Minibinder variants against Enhancer of rudimentary homolog

The binder covers a sheet of strands on Enhancer of rudimentary homolog, from flowering plants. This surface has aromatic and aliphatic side chains in the middle and charged groups around the rim. The 70-residue binder lays three helices against it. All structures and outcomes here are computed predictions that no experiment has verified.

Target sequence: MAGRHTIILMQPSQNRATRTFMDFNSVNHALDGRLLYGMTGICGLYERKIRDINPMARDLTYDINDLYNFIDGLTDISALVFDRSLHAFLPYDRRWIKQEMFQHLKRLAQQ

Starting binder: SKEAEQKLLAALAKDFKQMSLEDLEADMKAVKGRIKNLEKKPQTDEIKSAKKFFEGVYDALLKAYEKKAQ

Modelled complex:
Amino acid sequence: MAGRHTIILMQPSQNRATRTFMDFNSVNHALDGRLLYGMTGICGLYERKIRDINPMARDLTYDINDLYNFIDGLTDISALVFDRSLHAFLPYDRRWIKQEMFQHLKRLAQQ
Amino acid sequence: SKEAEQKLLAALAKDFKQMSLEDLEADMKAVKGRIKNLEKKPQTDEIKSAKKFFEGVYDALLKAYEKKAQ
């Protein structure tokens, strides 16, 4: 089954110029660290920030609490996920994104 | 839902009014690039809907740009 198209609206700082819009073929891609078509999901953005702070970091692990802190540090973040039964995007907030991130990391750990 | 999308677009339009011409132009270029990428994909219902959403964002940016450029 094809994933549900997902739009991420994110503003990392109080400066509105940092606002960005991203779209992905699925919720999993929007959360993931994979680089697809020059774009990466939230985990990849987290990795980029850690490397910017400490360029010599070699042992990047995904501690869920560190990811929660990253997401909480964003001035604004929300998601729109396409619902095929309604033929429309449904909005989801920061709390939902954190819950989905936990499930994503849990699934990755079980592989 | 269509109502949630319209509320989000209205909120974004308010934010765009506070942005500089330079920042508005940068966002317009980025959103246009998103639209072009979506046009390259199979035009399923969800791709058409995503494209329409970004077209709404572009229109809001353009209106803010034109008003500020006066």
């Amino acid at each position: 089954m094809a994933g549900r198209h997902t739009i991420i609206l994110m503003q990392p700082s109080q400066n509105r110029a940092t606002r960005t819009f991203m779209d992905f073929n699925s919720v999993n891609h929007a959360l993931d660290g994979r680089l697809l078509y020059g774009m990466t999901g939230i985990c990849g953005l987290y990795e980029r920030k850690i490397r910017d702070i400490n360029p010599m970091a070699r042992d990047l692990t995904y501690d869920i609490n560190d990811l929660y802190n990253f997401i909480d540090g964003l001035t604004d973040i929300s998601a729109l996920v396409f619902d095929r039964s309604l033929h429309a995007f449904l909005p989801y907030d920061r709390r939902w994104i954190k819950q989905e991130m936990f499930q994503h990391l849990k699934r990755l750990a079980q592989q | 839902s269509k109502e949630a999308e319209q509320k989000l677009l209205a909120a974004l339009a308010k934010d765009f009014k506070q942005m500089s011409l330079e920042d508005l132009e940068a966002d317009m270029k980025a959103v246009k690039g998103r639209i072009k990428n979506l046009e390259k994909k199979p035009q399923t219902d969800e791709i058409k809907s995503a494209k329409k959403f970004f077209e709404g964002v572009y229109d809001a940016l353009l209106k803010a740009y034109e008003k500020k450029a006066q």

At the start, binder Leu8, Phe53, Phe54 and Val57 cover the hydrophobic patch formed by target Ile7, Leu9, Phe21 and Leu80. Every replacement below is in the binder. Each design is made from and compared with the incumbent, the best design so far, and its replacements carry forward only if it scores higher.

D15Q is predicted to impair binding. Binder Asp15 forms salt bridges with target Arg16 and Arg19, and a neutral amide probably cannot stand in for that charge. The variant has no reliable pose, so its contacts are unknown.

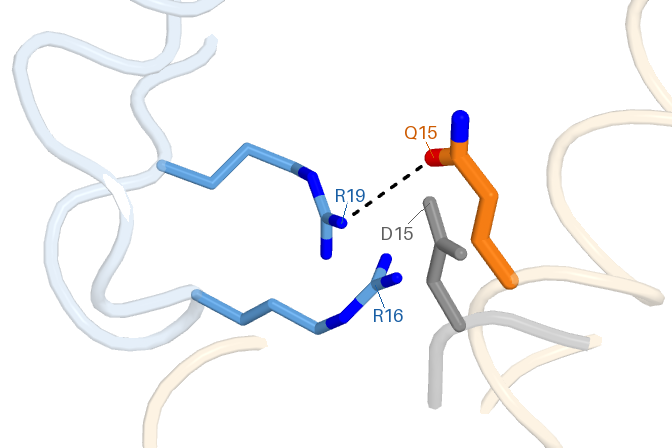
D15Q beside target Arg16 and Arg19, with the old side chain gray, the new one orange and target residues blue. In every panel, a dashed line is a polar contact in that particular model; the discussion ignores those that don't recur across predictions.

K41Q/F54H scores below the incumbent. Binder Lys41 hydrogen bonds to target Asn25, while Phe54 rests against target Ile7, Phe21 and Asp23. A polar histidine may suit that largely hydrophobic spot poorly, but the variant cannot be placed with confidence and neither replacement is tested alone.

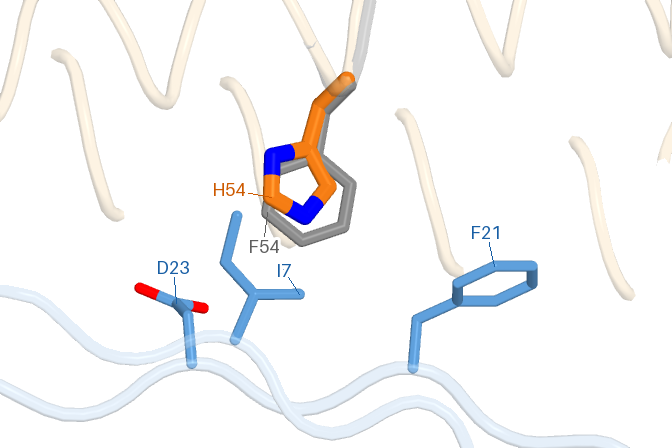
F54H, overlaid on the earlier design's pose, with target Ile7, Phe21 and Asp23.

D15E/E46D is expected to hurt. The longer Glu15 keeps the salt bridge to target Arg19 but loses Arg16. The shorter Asp46 still touches target His5 and Phe82 but no longer pairs with Arg84. Binder Glu5 gains contact with target Phe89. Since both charges are conserved, the result suggests that reach matters too.

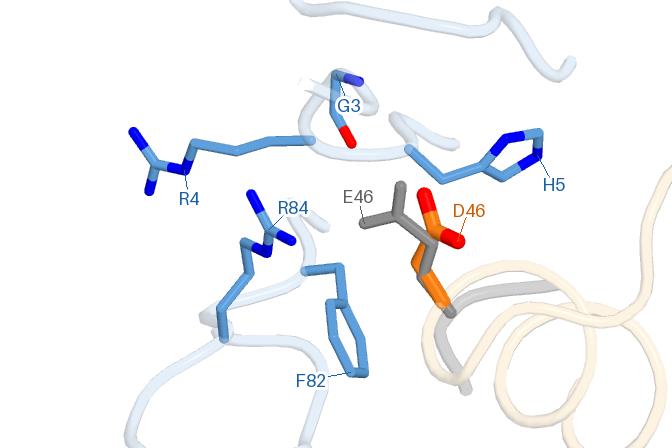
E46D near target His5, Phe82 and Arg84.

The E5N/D23Y design is predicted to bind more weakly. In the incumbent, binder Glu5 only grazes target Phe89, and binder Asp23 lies against target Ala17. Removing an acid near the target's arginines may be costly, though without a dependable pose the cause stays open.

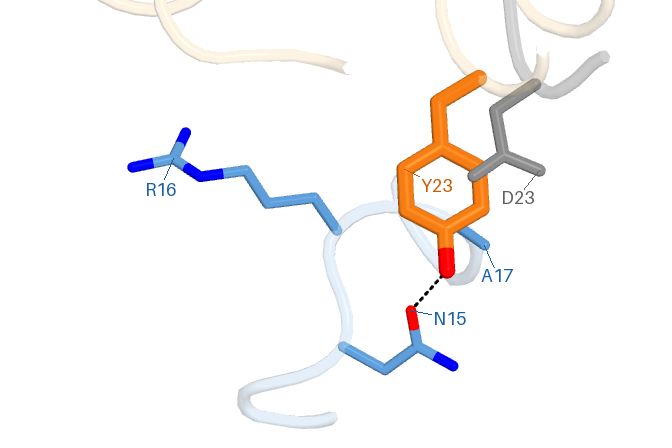
D23Y near target Asn15, Arg16 and Ala17.

K41Y is predicted to diminish binding sharply. It exchanges the loop lysine that bonds to target Asn25 for a broad ring, and no convincing pose emerges. The ring may fit badly here, as the old hydrogen bond alone hardly explains so large a drop.

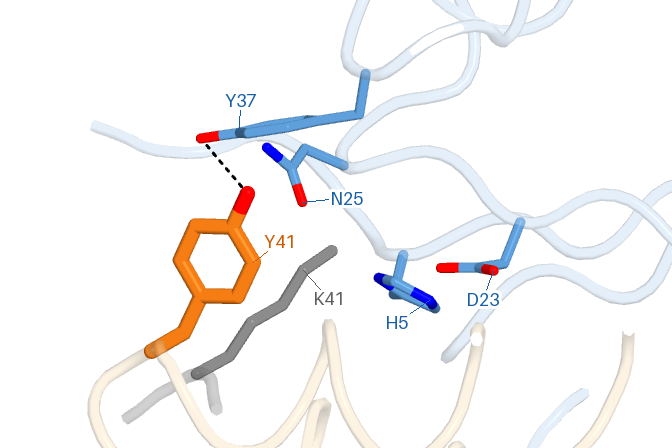
K41Y with target His5, Asp23, Asn25 and Tyr37.

M19Y/R34L scores below the incumbent. Binder Met19 leans on target Arg16. Binder Arg34 bonds to the backbone of target Phe21, touches Met22 and pairs with target Asp23. Leucine cannot make those polar interactions, a plausible cost, but the new pose is uncertain and Tyr19 may contribute.

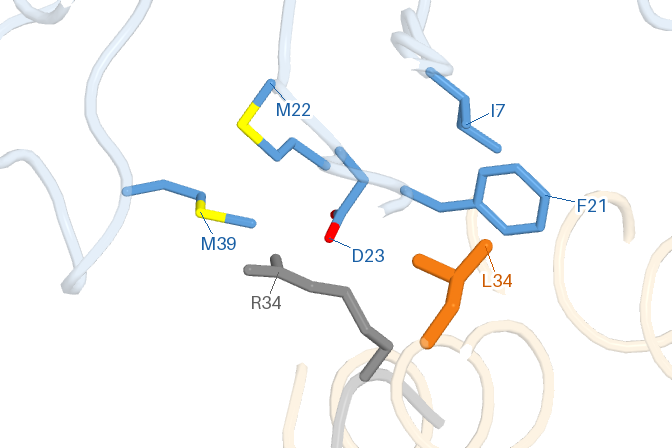
R34L near target Phe21, Met22 and Asp23.

R34I/D45E is expected to hurt badly. Isoleucine likewise removes the charge and hydrogen bonding of binder Arg34, while Glu45 lengthens an acid that bonds to target His87. No trustworthy pose results. That both designs lacking Arg34 fall behind hints that the arginine matters.

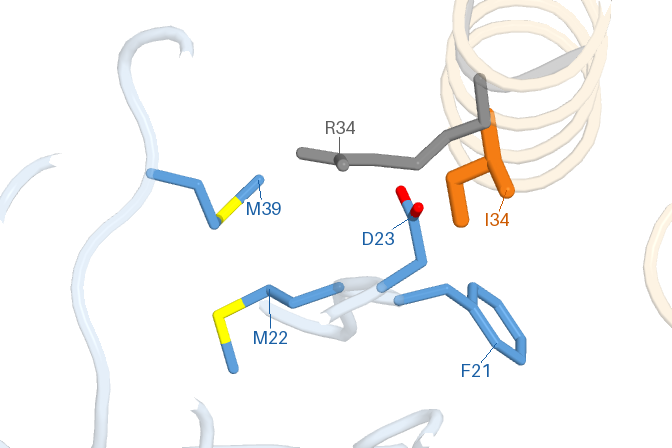
R34I with target Phe21, Met22, Asp23 and Met39.

A30Q is predicted to boost binding greatly, and this design becomes the incumbent. Binder Ala30, on the second helix, makes no lasting contact. Glutamine reaches the backbone of target Arg19 and Phe21, hydrogen bonds there, and lies against Thr20 and Phe21. Target Phe21 also gains contact with binder Val31 and loses it with Leu12. The gain probably comes from the amide satisfying exposed backbone groups along the strand.

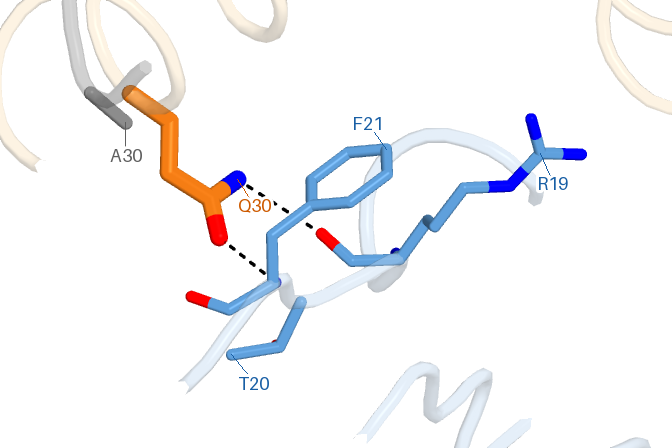
A30Q beside target Arg19, Thr20 and Phe21.

A11K/L38K/D45E is predicted to improve binding, and all three replacements carry forward. From positions that previously offered little or no contact, Lys11 forms a salt bridge with target Asp76 and Lys38 with target Asp23. Glu45 keeps the hydrogen bond to target His87 and adds packing against it and Phe82, while binder Lys41 lets go of target Asn25. Better charge pairing is a reasonable explanation, but no single replacement can take the credit.

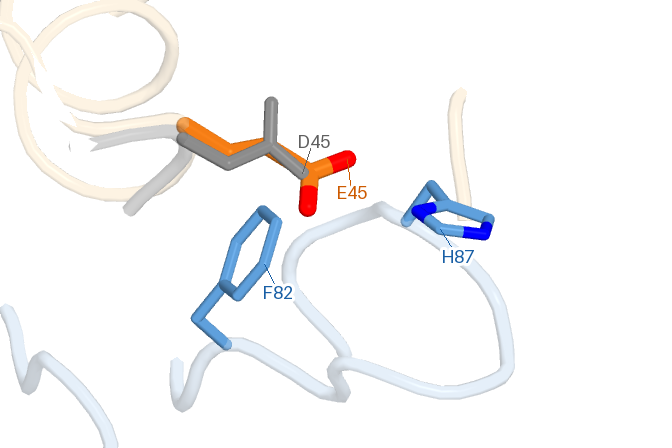
D45E beside target Phe82 and His87.

S49W scores far below the new incumbent. Tryptophan touches target Phe82 and Phe89 just as serine does, and binder Asp15 even gains a salt bridge to target Arg16. The contacts do not explain the loss, although the ring may be too bulky.

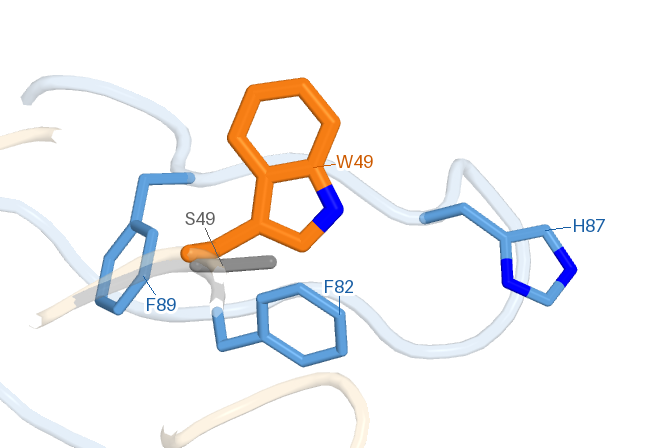
S49W with target Phe82, His87 and Phe89.

With D15F/V31M, the design is predicted to bind much more weakly. Phe15 cannot keep the salt bridge to target Arg19, and Met31 puts a longer side chain where valine meets target Phe21. The pose is unresolved, but the outcome agrees with D15Q in suggesting that position 15 needs its charge.

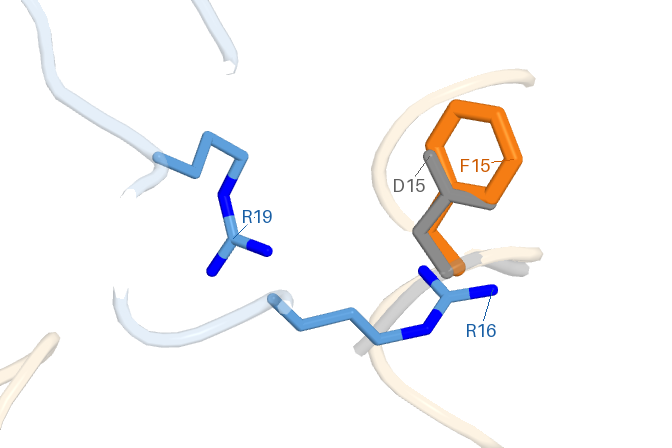
D15F beside target Arg16 and Arg19.

L8W/D23A/V31W is predicted to impair binding severely. Trp8 retains contact with target Leu9 and Leu80, both tryptophans touch target Phe21, and binder Ala23 gives up target Ala17. Despite some added contacts elsewhere, binder Gln30 loses its hold on target Phe21, and binder Ser1 loses its backbone hydrogen bond to target Phe89. The large rings may be displacing useful neighbors.

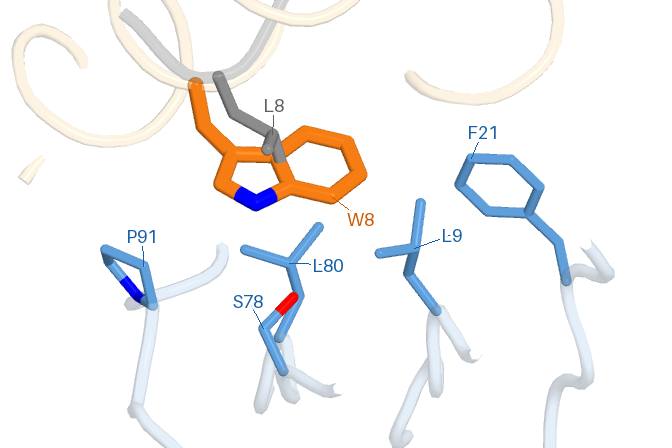
L8W among target Leu9, Phe21, Leu80 and Pro91.

D27Y is expected to hurt considerably. Binder Asp27 only brushes target Arg19 and Phe21, whereas tyrosine lies on Arg19 and bonds to the backbone of Arg19 and Thr20. Other contacts appear too, but binder Gln30 stops packing against target Phe21, and binder Phe53 against target Leu9. The disturbed packing, or the missing charge, may outweigh the additions.

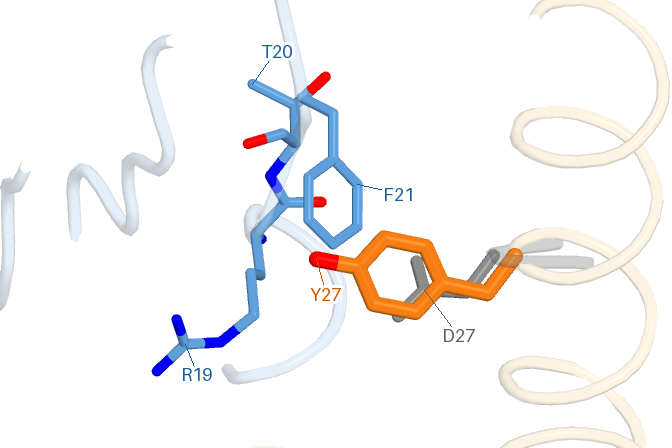
D27Y with target Arg19, Thr20 and Phe21.

K2S/S49E is predicted to bind more tightly and takes over as the incumbent. Neither lysine nor serine at binder position 2 makes a stable contact, and Glu49 meets the same target Phe82 and Phe89 as Ser49. The contacts leave the gain unexplained, and either replacement could be responsible.

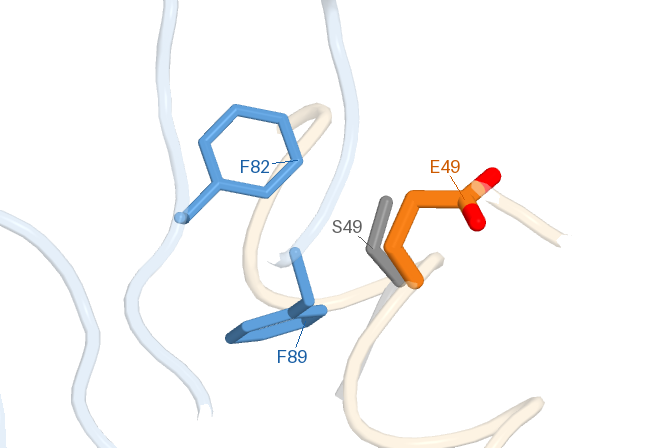
S49E beside target Phe82 and Phe89.

M19A/V31Y/E45I scores far below this incumbent. Ala19 loses target Arg16, and Ile45 stays against target Phe82 and His87 without the hydrogen bond. Binder Tyr31 and Arg34 gain bonds to the backbone of target Phe21, but binder Gln30 loses its bond to target Arg19, and binder Asp23 and Asp27 lose packing. A shifted second helix and the lost bond at position 45 may both count.

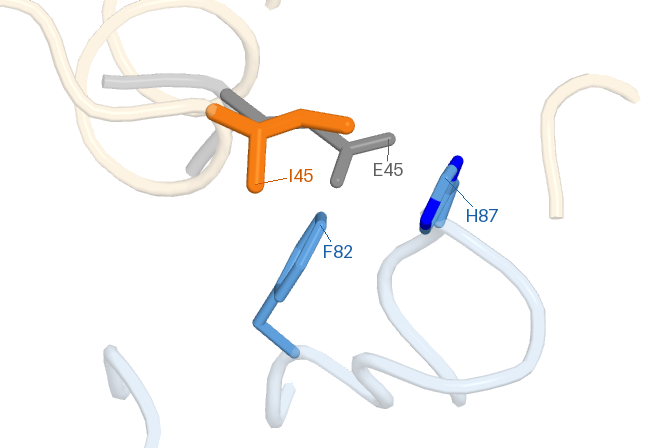
E45I beside target Phe82 and His87.

M19D/K38H/I47Y is predicted to diminish binding greatly. Asp19 pairs with target Arg16 and Arg19, but binder Asp15 loses Arg19, suggesting that the acids compete. His38 has a hydrogen bond to target Asp23 in place of a salt bridge. Tyr47 turns a marginal contact with target His5 into packing and bonds to Asn25, without rescuing the design.

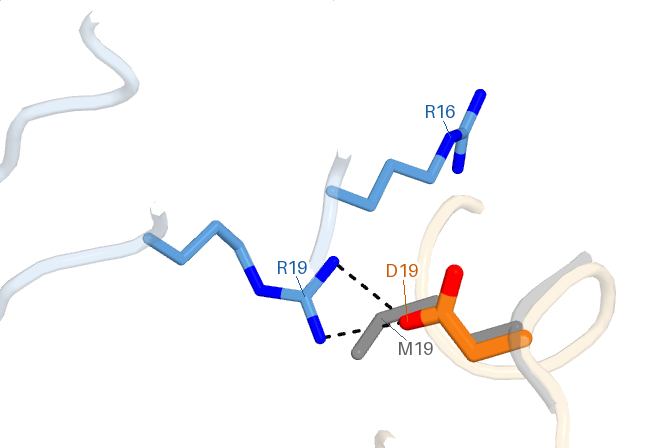
M19D beside target Arg16 and Arg19.

E49Q/F54M is expected to hurt a great deal. Gln49 stays on target Phe82 and Phe89 and adds a bond to the backbone of His87. Met54 touches target Phe21 instead of Ile7 and Asp23, and contacts rearrange around the binder's second helix. Losing the ring over target Ile7 is a plausible cause, consistent with the design containing F54H, but the lost charge at position 49 cannot be excluded.

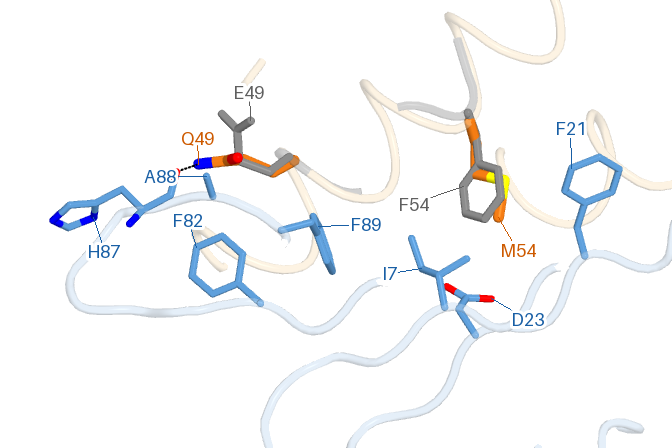
E49Q/F54M with target Ile7, Phe21, Asp23, Phe82, His87 and Phe89.

The best design overall is K2S/A11K/A30Q/L38K/D45E/S49E. It is predicted to bind far more tightly than the start, with a confidently modelled interface.

Final binder: SSEAEQKLLAKLAKDFKQMSLEDLEADMKQVKGRIKNKEKKPQTEEIKEAKKFFEGVYDALLKAYEKKAQ

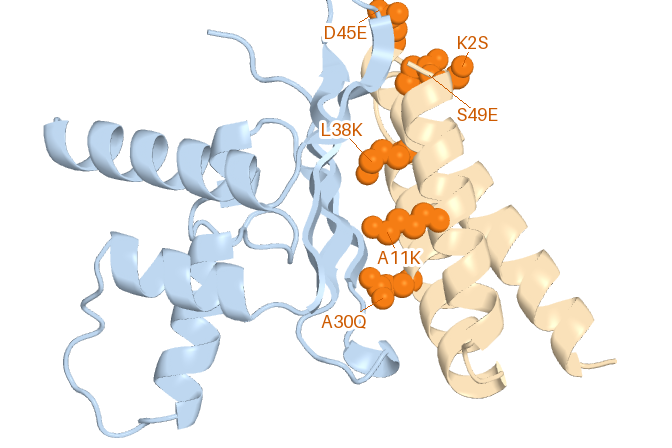
The final complex, with the target pale blue, the binder pale orange and side chains that differ from the start as orange spheres.

The predictions favor a binder that keeps Leu8, Phe53 and Phe54 over target Ile7, Leu9 and Leu80, with compact valines at positions 31 and 57 against target Phe21. The clearest single gain is glutamine at position 30, bonded to the backbone of target Arg19 and Phe21.

Around the rim, they favor complementary side chains of suitable length. Binder Asp15 pairs with target Arg16 and Arg19, binder Asp27 with target Arg19, binder Arg34 and Lys38 with target Asp23, and binder Glu46 with target Arg84. Binder Glu45 and Glu49 lie along target Phe82, His87 and Phe89. Support for Lys38, Glu45 and Glu49 comes only from combined replacements, as does that for Ser2 and Lys11, and the salt bridge from Lys11 to target Asp76 is not among the final contacts.

The predictions disfavor removing the charge at binder position 15 and placing large aromatic rings at 27, 41 or 49. Less directly, they argue against bulkier residues at 8 and 31 and against giving up Arg34 or Phe54. Extra contacts are a poor guide on this surface when they come at the expense of existing ones.